Fitting a nanobody to a bacterial lysozyme inhibitor

This site poses a mixed chemical problem: it is mostly loop, with greasy methionines lying among charged side chains and backbone groups that can hydrogen-bond. The target is the bacterial membrane-bound inhibitor of c-type lysozyme, and the binder is a nanobody, with antigen-binding loops CDR1, CDR2 and CDR3. Every structure and outcome here comes from computer prediction, not from an assay.

Target: MKSTLLLFAIVLFMSCSTTKNTKESMDKAQNTAMETKKMIENGFLAGTISVSTAEGDCPFTIKVNGDEGSYFLDPINLDETYKIDGEKIWFTYNGLRMMNRCDKASPISIKEIQKRAE

Starting nanobody: QVQLQESGGGLVQAGGSLRLSCAASGNDISKSPMGWYRQAPGKEREFVAGIGSSGHPNYADSVKGRFTISRDNAKNTVYLQMNSLKPEDTAVYYCAVPPRYGIYDAENIYYWGQGTQVTVSS

The two are predicted to dock like this:
């Protein structure tokens, strides 16, 4: 009697936890996909903040995965709250008519920016 | 701390060529971008061309295909080859080095040369 009751409790607990975690992961994935579609439809680009301390690098850049490969942008007006290595963002920008401040990162002015879940 | 000296300006006929030079002294700038801006009378200073430490160039649309920027890191010198010159290229040309480390945060204050006059007659 004691062993049978213990086995039922373990199975129920494990099954409930597994189902809840799987559903929560699926709902999060669906919500992220809907957000991504909405942001792209509104003209936003997905980017990732890159932080560097190497001499000759821009300290903060945005990596963008384009159709012809990855490229880097140098935001002259990046707010302090986004200066985090690996921070994922949605953003819009204007290109700037100025000399590059570092190799291969084109200078930009951010118009709109927000954090990105995925 | 960085001092920039331009040379090679002058008077040239439309369709002609000039080569500007900018020698840097003070600090080793072999790892810094360098470039050129210009200012015509009554106009704001505008970007012309820049070159990164690895030799990667960028150009203003108005000069692309006509101007070529290059650098000689051993001489701390940047060059601007200007071909197919037009009267609208008439300006004072300034050599510039952008801010580095710790000054990105506020003003983007460049080191500037004294300028060299380029005059293109029609």
């Amino acid at each position: 009697m004691k062993s049978t009751l213990l086995l039922f409790a373990i199975v129920l607990f494990m099954s409930c936890s597994t189902t809840k975690n799987t559903k929560e992961s699926m709902d999060k994935a669906q919500n992220t996909a809907m957000e991504t579609k909405k942001m792209i439809e509104n003209g936003f680009l997905a980017g990732t903040i890159s932080v560097s301390t190497a001499e000759g690098d821009c300290p903060f850049t945005i990596k963008v995965n384009g159709d012809e490969g990855s490229y880097f942008l140098d935001p002259i007006n990046l707010d302090e709250t986004y200066k985090i290595d690996g921070e994922k963002i949605w953003f819009t920008y204007n290109g700037l008519r100025m000399m590059n401040r570092c190799d291969k990162a084109s200078p930009i002015s951010i118009k709109e920016i927000q954090k990105r879940a995925e | 701390q960085v001092q920039l000296q331009e040379s090679g300006g002058g008077l040239v006929q439309a369709g002609g060529s000039l080569r500007l030079s900018c020698a840097a002294s003070g600090n080793d700038i072999s790892k810094s971008p360098m470039g050129w801006y210009r200012q015509a009378p009554g106009k704001e200073r505008e970007f012309v061309a820049g070159i990164g430490s690895s030799g990667h160039p960028n150009y203003a649309d108005s000069v692309k295909g006509r101007f070529t920027i290059s650098r000689d890191n051993a001489k701390n010198t940047v060059y601007l080859q200007m071909n197919s010159l037009k009267p609208e290229d008439t300006a004072v040309y300034y050599c510039a080095v952008p801010p580095r480390y710790g000054i990105y945060d506020a003003e983007n204050i460049y080191y500037w040369g004294q300028g060299t006059q380029v005059t293109v007659s029609s």

Numbering is sequential along each chain, not by an antibody scheme. Each round makes replacements in the nanobody and is compared with the parent, the best design so far.

Problem 1. Ser54 in CDR2 hydrogen-bonds to target Asp103 through both backbone and side chain. What does serine 54 to asparagine do?

Solution. Predicted affinity falls, and the variant has no reliable pose. Asparagine can also donate hydrogen bonds, but its longer reach may not suit this spacing.

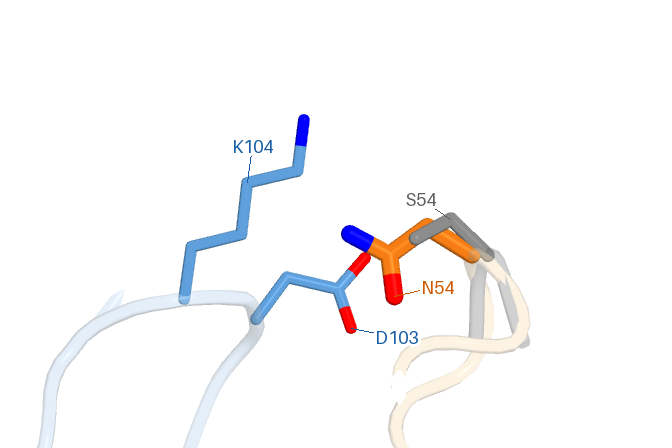
Serine 54 to asparagine near Asp103 and Lys104, with the old side chain gray, the new one orange and target residues blue. The close-ups each come from a single predicted structure, whose polar contacts are dashed; only those that persist from model to model count as bonds in the text.

Problem 2. Gly35 in CDR1 grazes target Met99. How does glycine 35 to phenylalanine fare?

Solution. It is predicted to weaken binding greatly, leaving the pose uncertain. The ring probably takes space that Met99 needs.

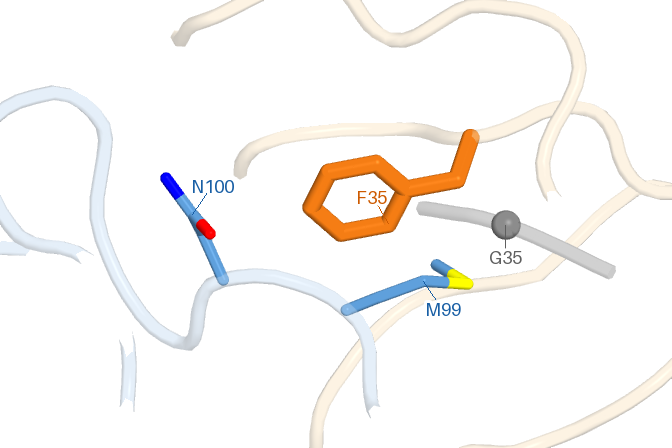
Glycine 35 to phenylalanine near target Met99 and Asn100.

Problem 3. Ser53 in CDR2 hydrogen-bonds to target Asp103, and Pro98 in CDR3 rests against target Met99. What follows from serine 53 to tyrosine with proline 98 to valine?

Solution. The pair scores far below the parent and cannot be placed with confidence. Tyrosine may be too long to keep serine's bonding, but neither replacement is tested alone.

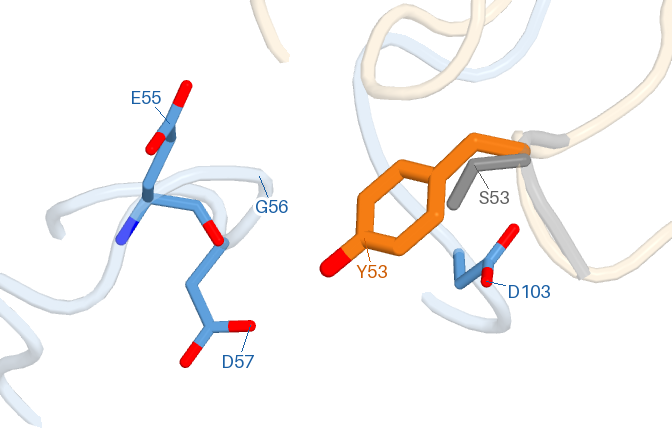
Serine 53 to tyrosine near target Glu55, Gly56, Asp57 and Asp103.

Problem 4. Tyr101 in CDR3 has no lasting contact with the target. Does tyrosine 101 to leucine matter?

Solution. Predicted affinity holds level, and the parent stays. Leucine also stands clear of the target, which likely explains the tolerance, though binder His56 gains a backbone hydrogen bond to target Asn100.

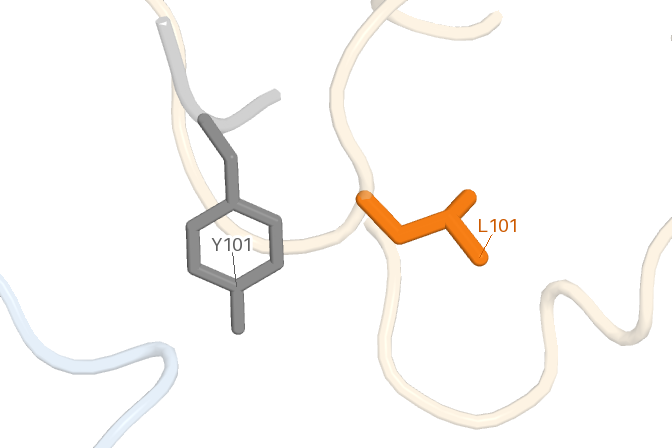
Tyrosine 101 to leucine, with no target residue near enough to draw.

Problem 5. Gly50 in CDR2 brushes target Met99, while Arg100 in CDR3 forms a salt bridge with target Glu55. What comes of glycine 50 to leucine with arginine 100 to asparagine?

Solution. Predicted affinity falls steeply, and no dependable pose emerges. Crowding near Met99 or removal of the positive charge could be responsible.

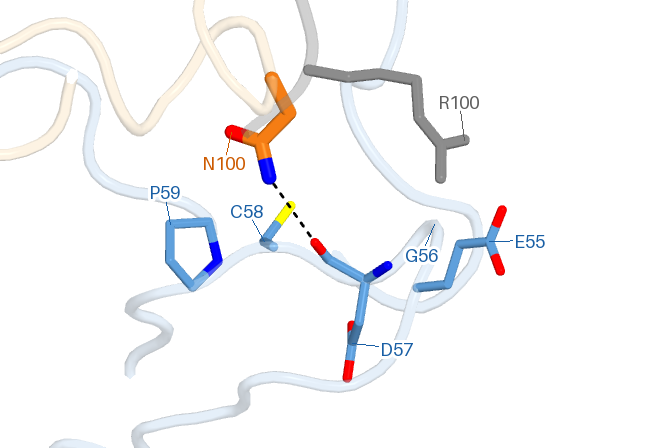
Arginine 100 to asparagine near the target stretch from Glu55 to Pro59.

Problem 6. At the same positions, facing target Met99 and Glu55, what about glycine 50 to glutamate with arginine 100 to tyrosine?

Solution. This pair also scores far below the parent, its placement unresolved. Both rounds enlarge the glycine and remove the arginine, so those possible costs cannot be separated.

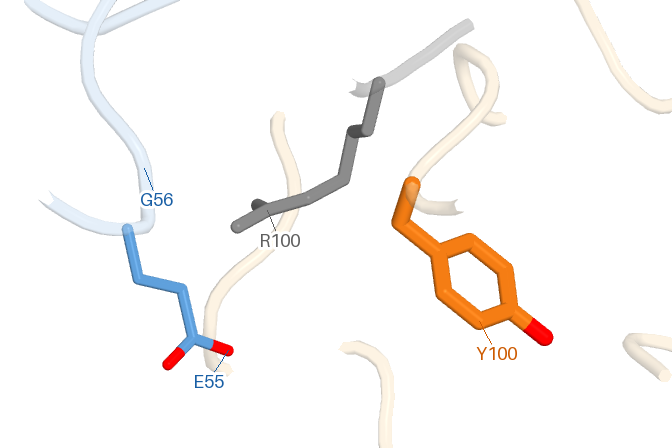
Arginine 100 to tyrosine near target Glu55 and Gly56.

Problem 7. Pro33 in CDR1 lies against target Asn100, Arg101 and Cys102. Asn58 in CDR2 hydrogen-bonds to target Asn100 and the backbone of target Met98. How do proline 33 to valine and asparagine 58 to tyrosine fare together?

Solution. Predicted binding is about unchanged, so neither is kept. Val33 meets target Met99, Asn100 and Cys102, while Tyr58 lies against Met99 and Asn100 and bonds to the latter's backbone. Gains seem to offset losses: binder Tyr110 acquires a hydrogen bond to the Met99 backbone, for example, while Ser54 loses its backbone bond to Asp103.

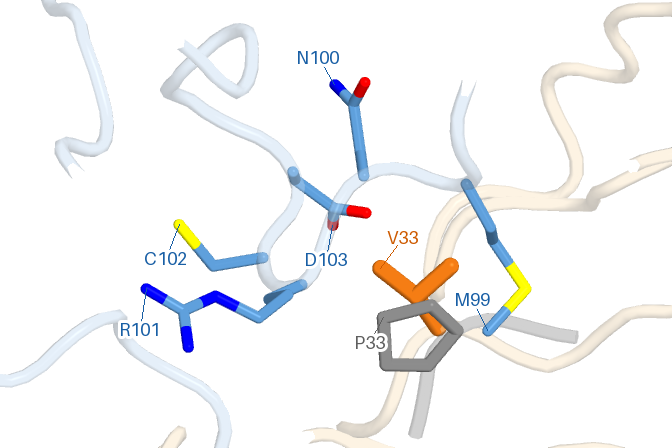
Proline 33 to valine near target residues Met99 through Asp103.

Problem 8. Gly52 in CDR2 only skims target Asp103, and binder Tyr101 makes no lasting contact. What do glycine 52 to threonine and tyrosine 101 to tryptophan do?

Solution. They are predicted to strengthen binding, and both enter the parent. Thr52 sits against target Cys102 and Asp103 and hydrogen-bonds to the aspartate, while Trp101 stays clear. The pose shifts: binder Asn58 gains contacts with Met99 and the Asn100 backbone, Tyr37 lets go of Met99, and Ser54 loses its backbone bond. Threonine's hydroxyl plausibly helps, but no variant isolates it.

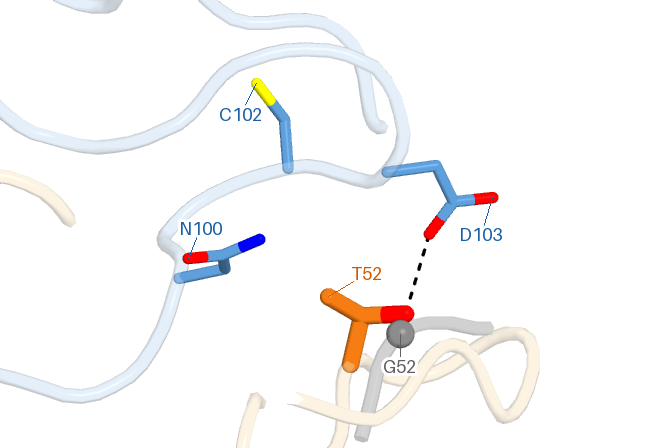
Glycine 52 to threonine near target Asn100, Cys102 and Asp103.

Problem 9. Binder Asn58 now touches target Met99 and Asn100, hydrogen-bonding to the Asn100 side chain and the backbones of target Met98 and Asn100. What does asparagine 58 to isoleucine do?

Solution. Predicted affinity falls sharply, with no trustworthy pose. Isoleucine's side chain cannot hydrogen-bond, whereas asparagine and the tyrosine of round 7 can, suggesting that this position needs a polar group.

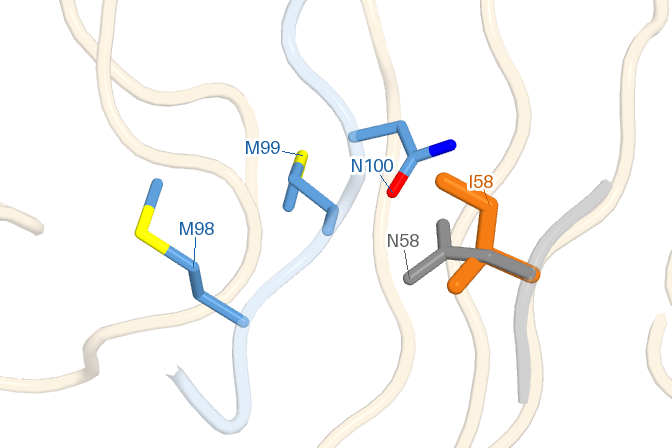
Asparagine 58 to isoleucine near target Met98, Met99 and Asn100.

Problem 10. Binder Pro98 now makes only glancing contact with target Met99. How does proline 98 to methionine compare?

Solution. It scores above the parent and is carried forward. The new methionine nestles against target Met99 and Arg101, binder Pro33 meets Arg101, and Tyr37 regains its hydrogen bond to the Met99 backbone. Added packing may help, as may freeing the backbone from proline's ring.

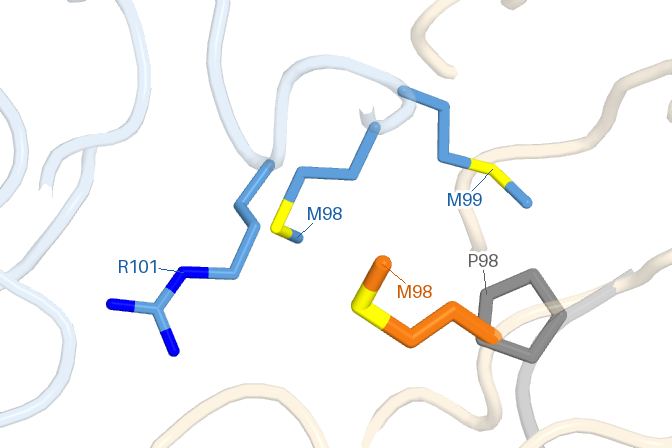
Proline 98 to methionine near target Met98, Met99 and Arg101.

Problem 11. In CDR3, Arg100 now brushes target Glu55 and Gly56, and Ala106 brushes target Ile76. What follows from arginine 100 to proline with alanine 106 to valine?

Solution. The pair is predicted to weaken binding severely, and its pose is uncertain. Proline may distort the loop or valine may crowd it; such light contacts do not explain the loss.

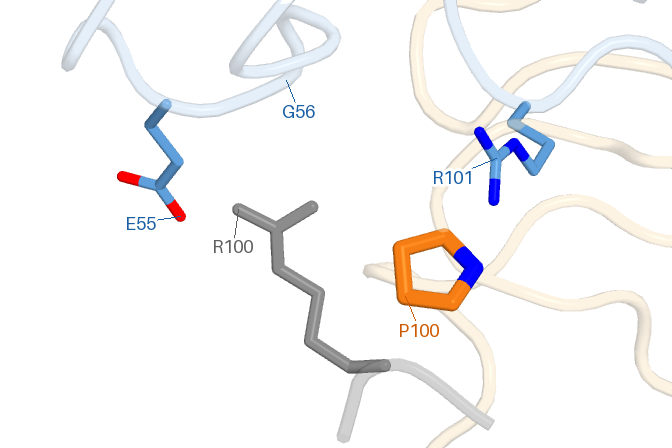
Arginine 100 to proline near target Glu55, Gly56 and Arg101.

Problem 12. Met34 in CDR1 grazes target Met99, while binder Met98 presses against Met99 and Arg101. What comes of methionine 34 to tryptophan with methionine 98 to aspartate?

Solution. The variant scores about level and is not adopted. Trp34 still only grazes Met99, and Asp98 touches both partners lightly. Binder Ile103 leaves target Arg101 as Tyr104 meets it. Aspartate's charge near Arg101 may offset the lost packing, or escaping proline may be what matters at position 98.

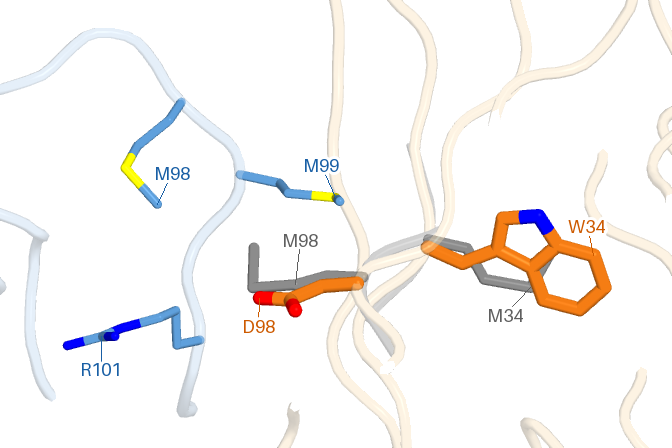
Methionine 98 to aspartate and methionine 34 to tryptophan near target Met98, Met99 and Arg101.

Problem 13. Tyr110 in CDR3 leans on target Met99. What does tyrosine 110 to phenylalanine do?

Solution. Predicted affinity hardly moves, and the parent stands. Phenylalanine keeps the contact, so the hydroxyl appears dispensable.

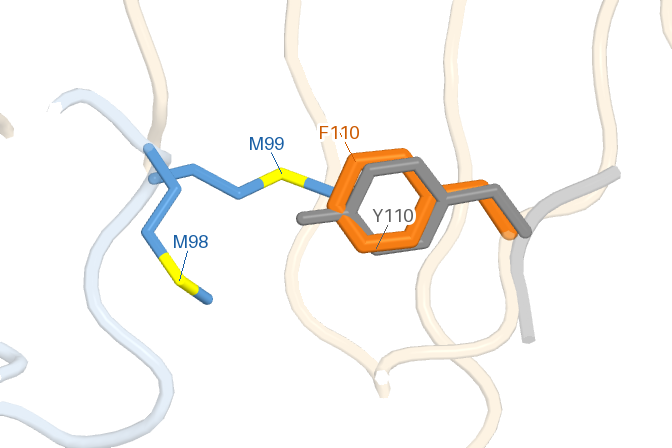
Tyrosine 110 to phenylalanine near target Met98 and Met99.

Problem 14. Asp105 in CDR3 lightly touches target Arg101. How does aspartate 105 to arginine fare?

Solution. It scores far below the parent, without a credible pose. Repulsion from Arg101 is conceivable, but would depend on how the surrounding loop positions the new charge.

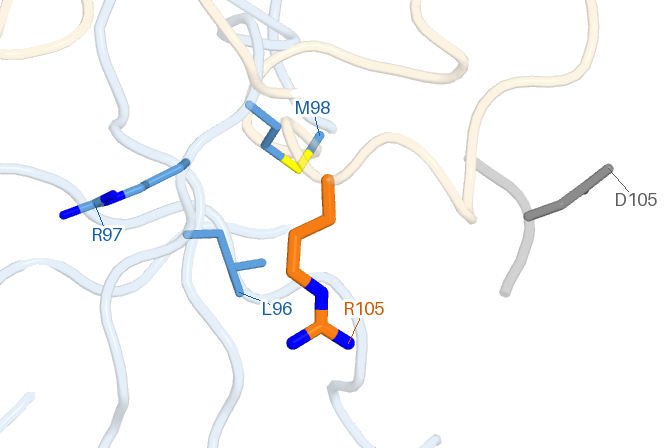
Aspartate 105 to arginine near target Leu96, Arg97 and Met98.

Problem 15. Binder Gly35 still just reaches target Met99. What about glycine 35 to asparagine?

Solution. Predicted affinity falls a long way, and the pose is unsettled. A modest polar side chain fares like the large ring of round 2, pointing to a lack of room.

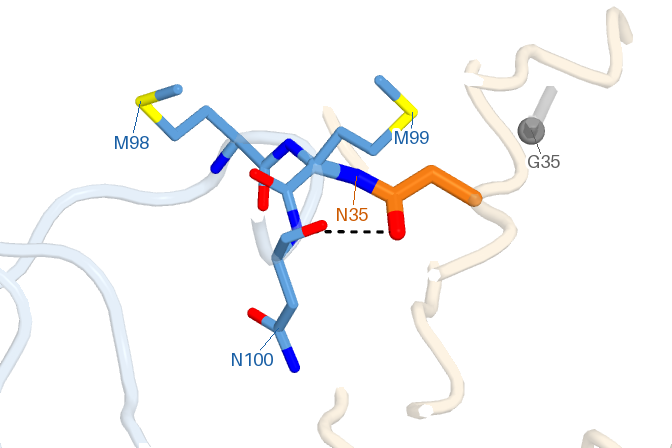
Glycine 35 to asparagine near target Met98, Met99 and Asn100.

Problem 16. Tyr104 in CDR3 rests on target Pro59, and Asp105 skims target Arg101. What do tyrosine 104 to arginine and aspartate 105 to arginine do together?

Solution. Predicted affinity rises, and both join the parent. Arg104 only brushes Pro59, and Arg105 has no lasting contact. Binder Ile103 loses its backbone bond to Arg101, but binder Arg100 settles against target Gly56 and hydrogen-bonds to the backbones of Asp57 and Arg101. Since Arg105 alone scores so poorly, the replacement at 104 evidently changes its effect, perhaps by rearranging the loop.

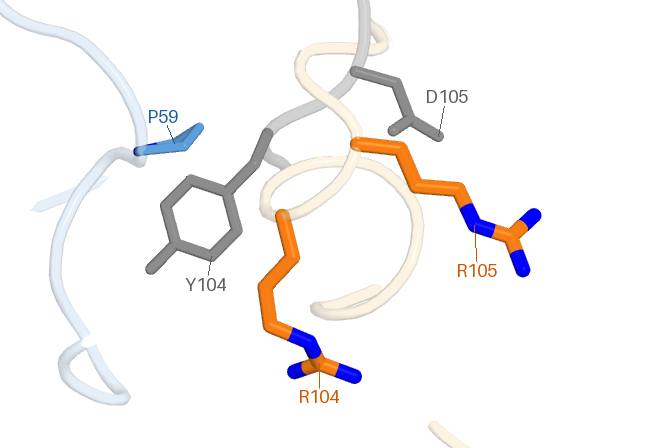
Tyrosine 104 to arginine and aspartate 105 to arginine, with target Pro59.

Problem 17. Binder Met34 has only a faint contact with target Met99. What does methionine 34 to tyrosine do?

Solution. It is predicted to weaken binding and is dropped. Tyr34 touches Met99 just as faintly, but binder Arg100 loses its contacts with Gly56, Asp57 and Arg101. The effect is probably indirect, and bulk alone is an unlikely cause, since tryptophan is tolerated in round 12's different context.

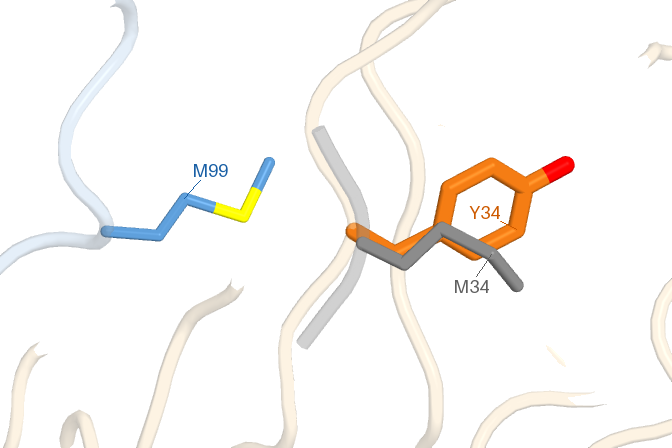
Methionine 34 to tyrosine near target Met99.

The best design comes from round 16 and carries Thr52, Met98, Trp101, Arg104 and Arg105. It scores far above the start, with a moderately confident predicted interface.

Final nanobody: QVQLQESGGGLVQAGGSLRLSCAASGNDISKSPMGWYRQAPGKEREFVAGITSSGHPNYADSVKGRFTISRDNAKNTVYLQMNSLKPEDTAVYYCAVMPRWGIRRAENIYYWGQGTQVTVSS

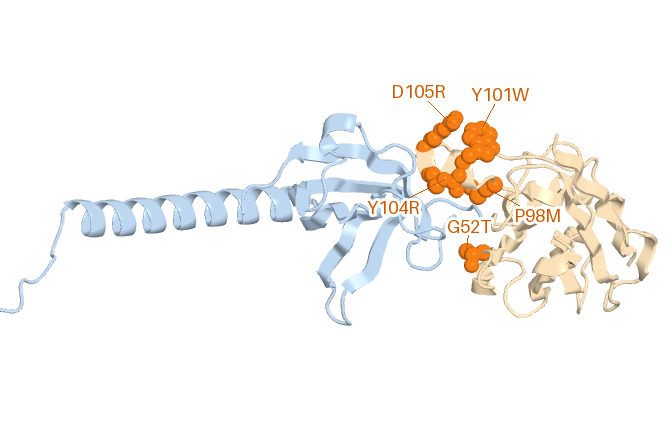
The final complex, with the target pale blue, the nanobody pale orange and side chains that differ from the start as orange spheres.

The predictions favor a binder built around the target loop from Arg97 to Asp103. Around target Met99, they favor nonpolar packing from binder Phe47, Met98 and an aromatic ring at 110, a hydrogen bond from Tyr37, and glycine at 35. They favor a hydrogen-bonding side chain at 58 for target Asn100 and the nearby backbone, and small hydroxyl-bearing residues at 52 and 54 for target Asp103. In CDR3, they favor Arg100 reaching the backbones of target Asp57 and Arg101, although it is never replaced alone.

They disfavor added bulk at 35, isoleucine at 58, asparagine at 54, tyrosine at 34, and arginine at 105 without its partner at 104. Replacements at 50, 53 and 106 deserve caution, though each scores poorly only as part of a pair.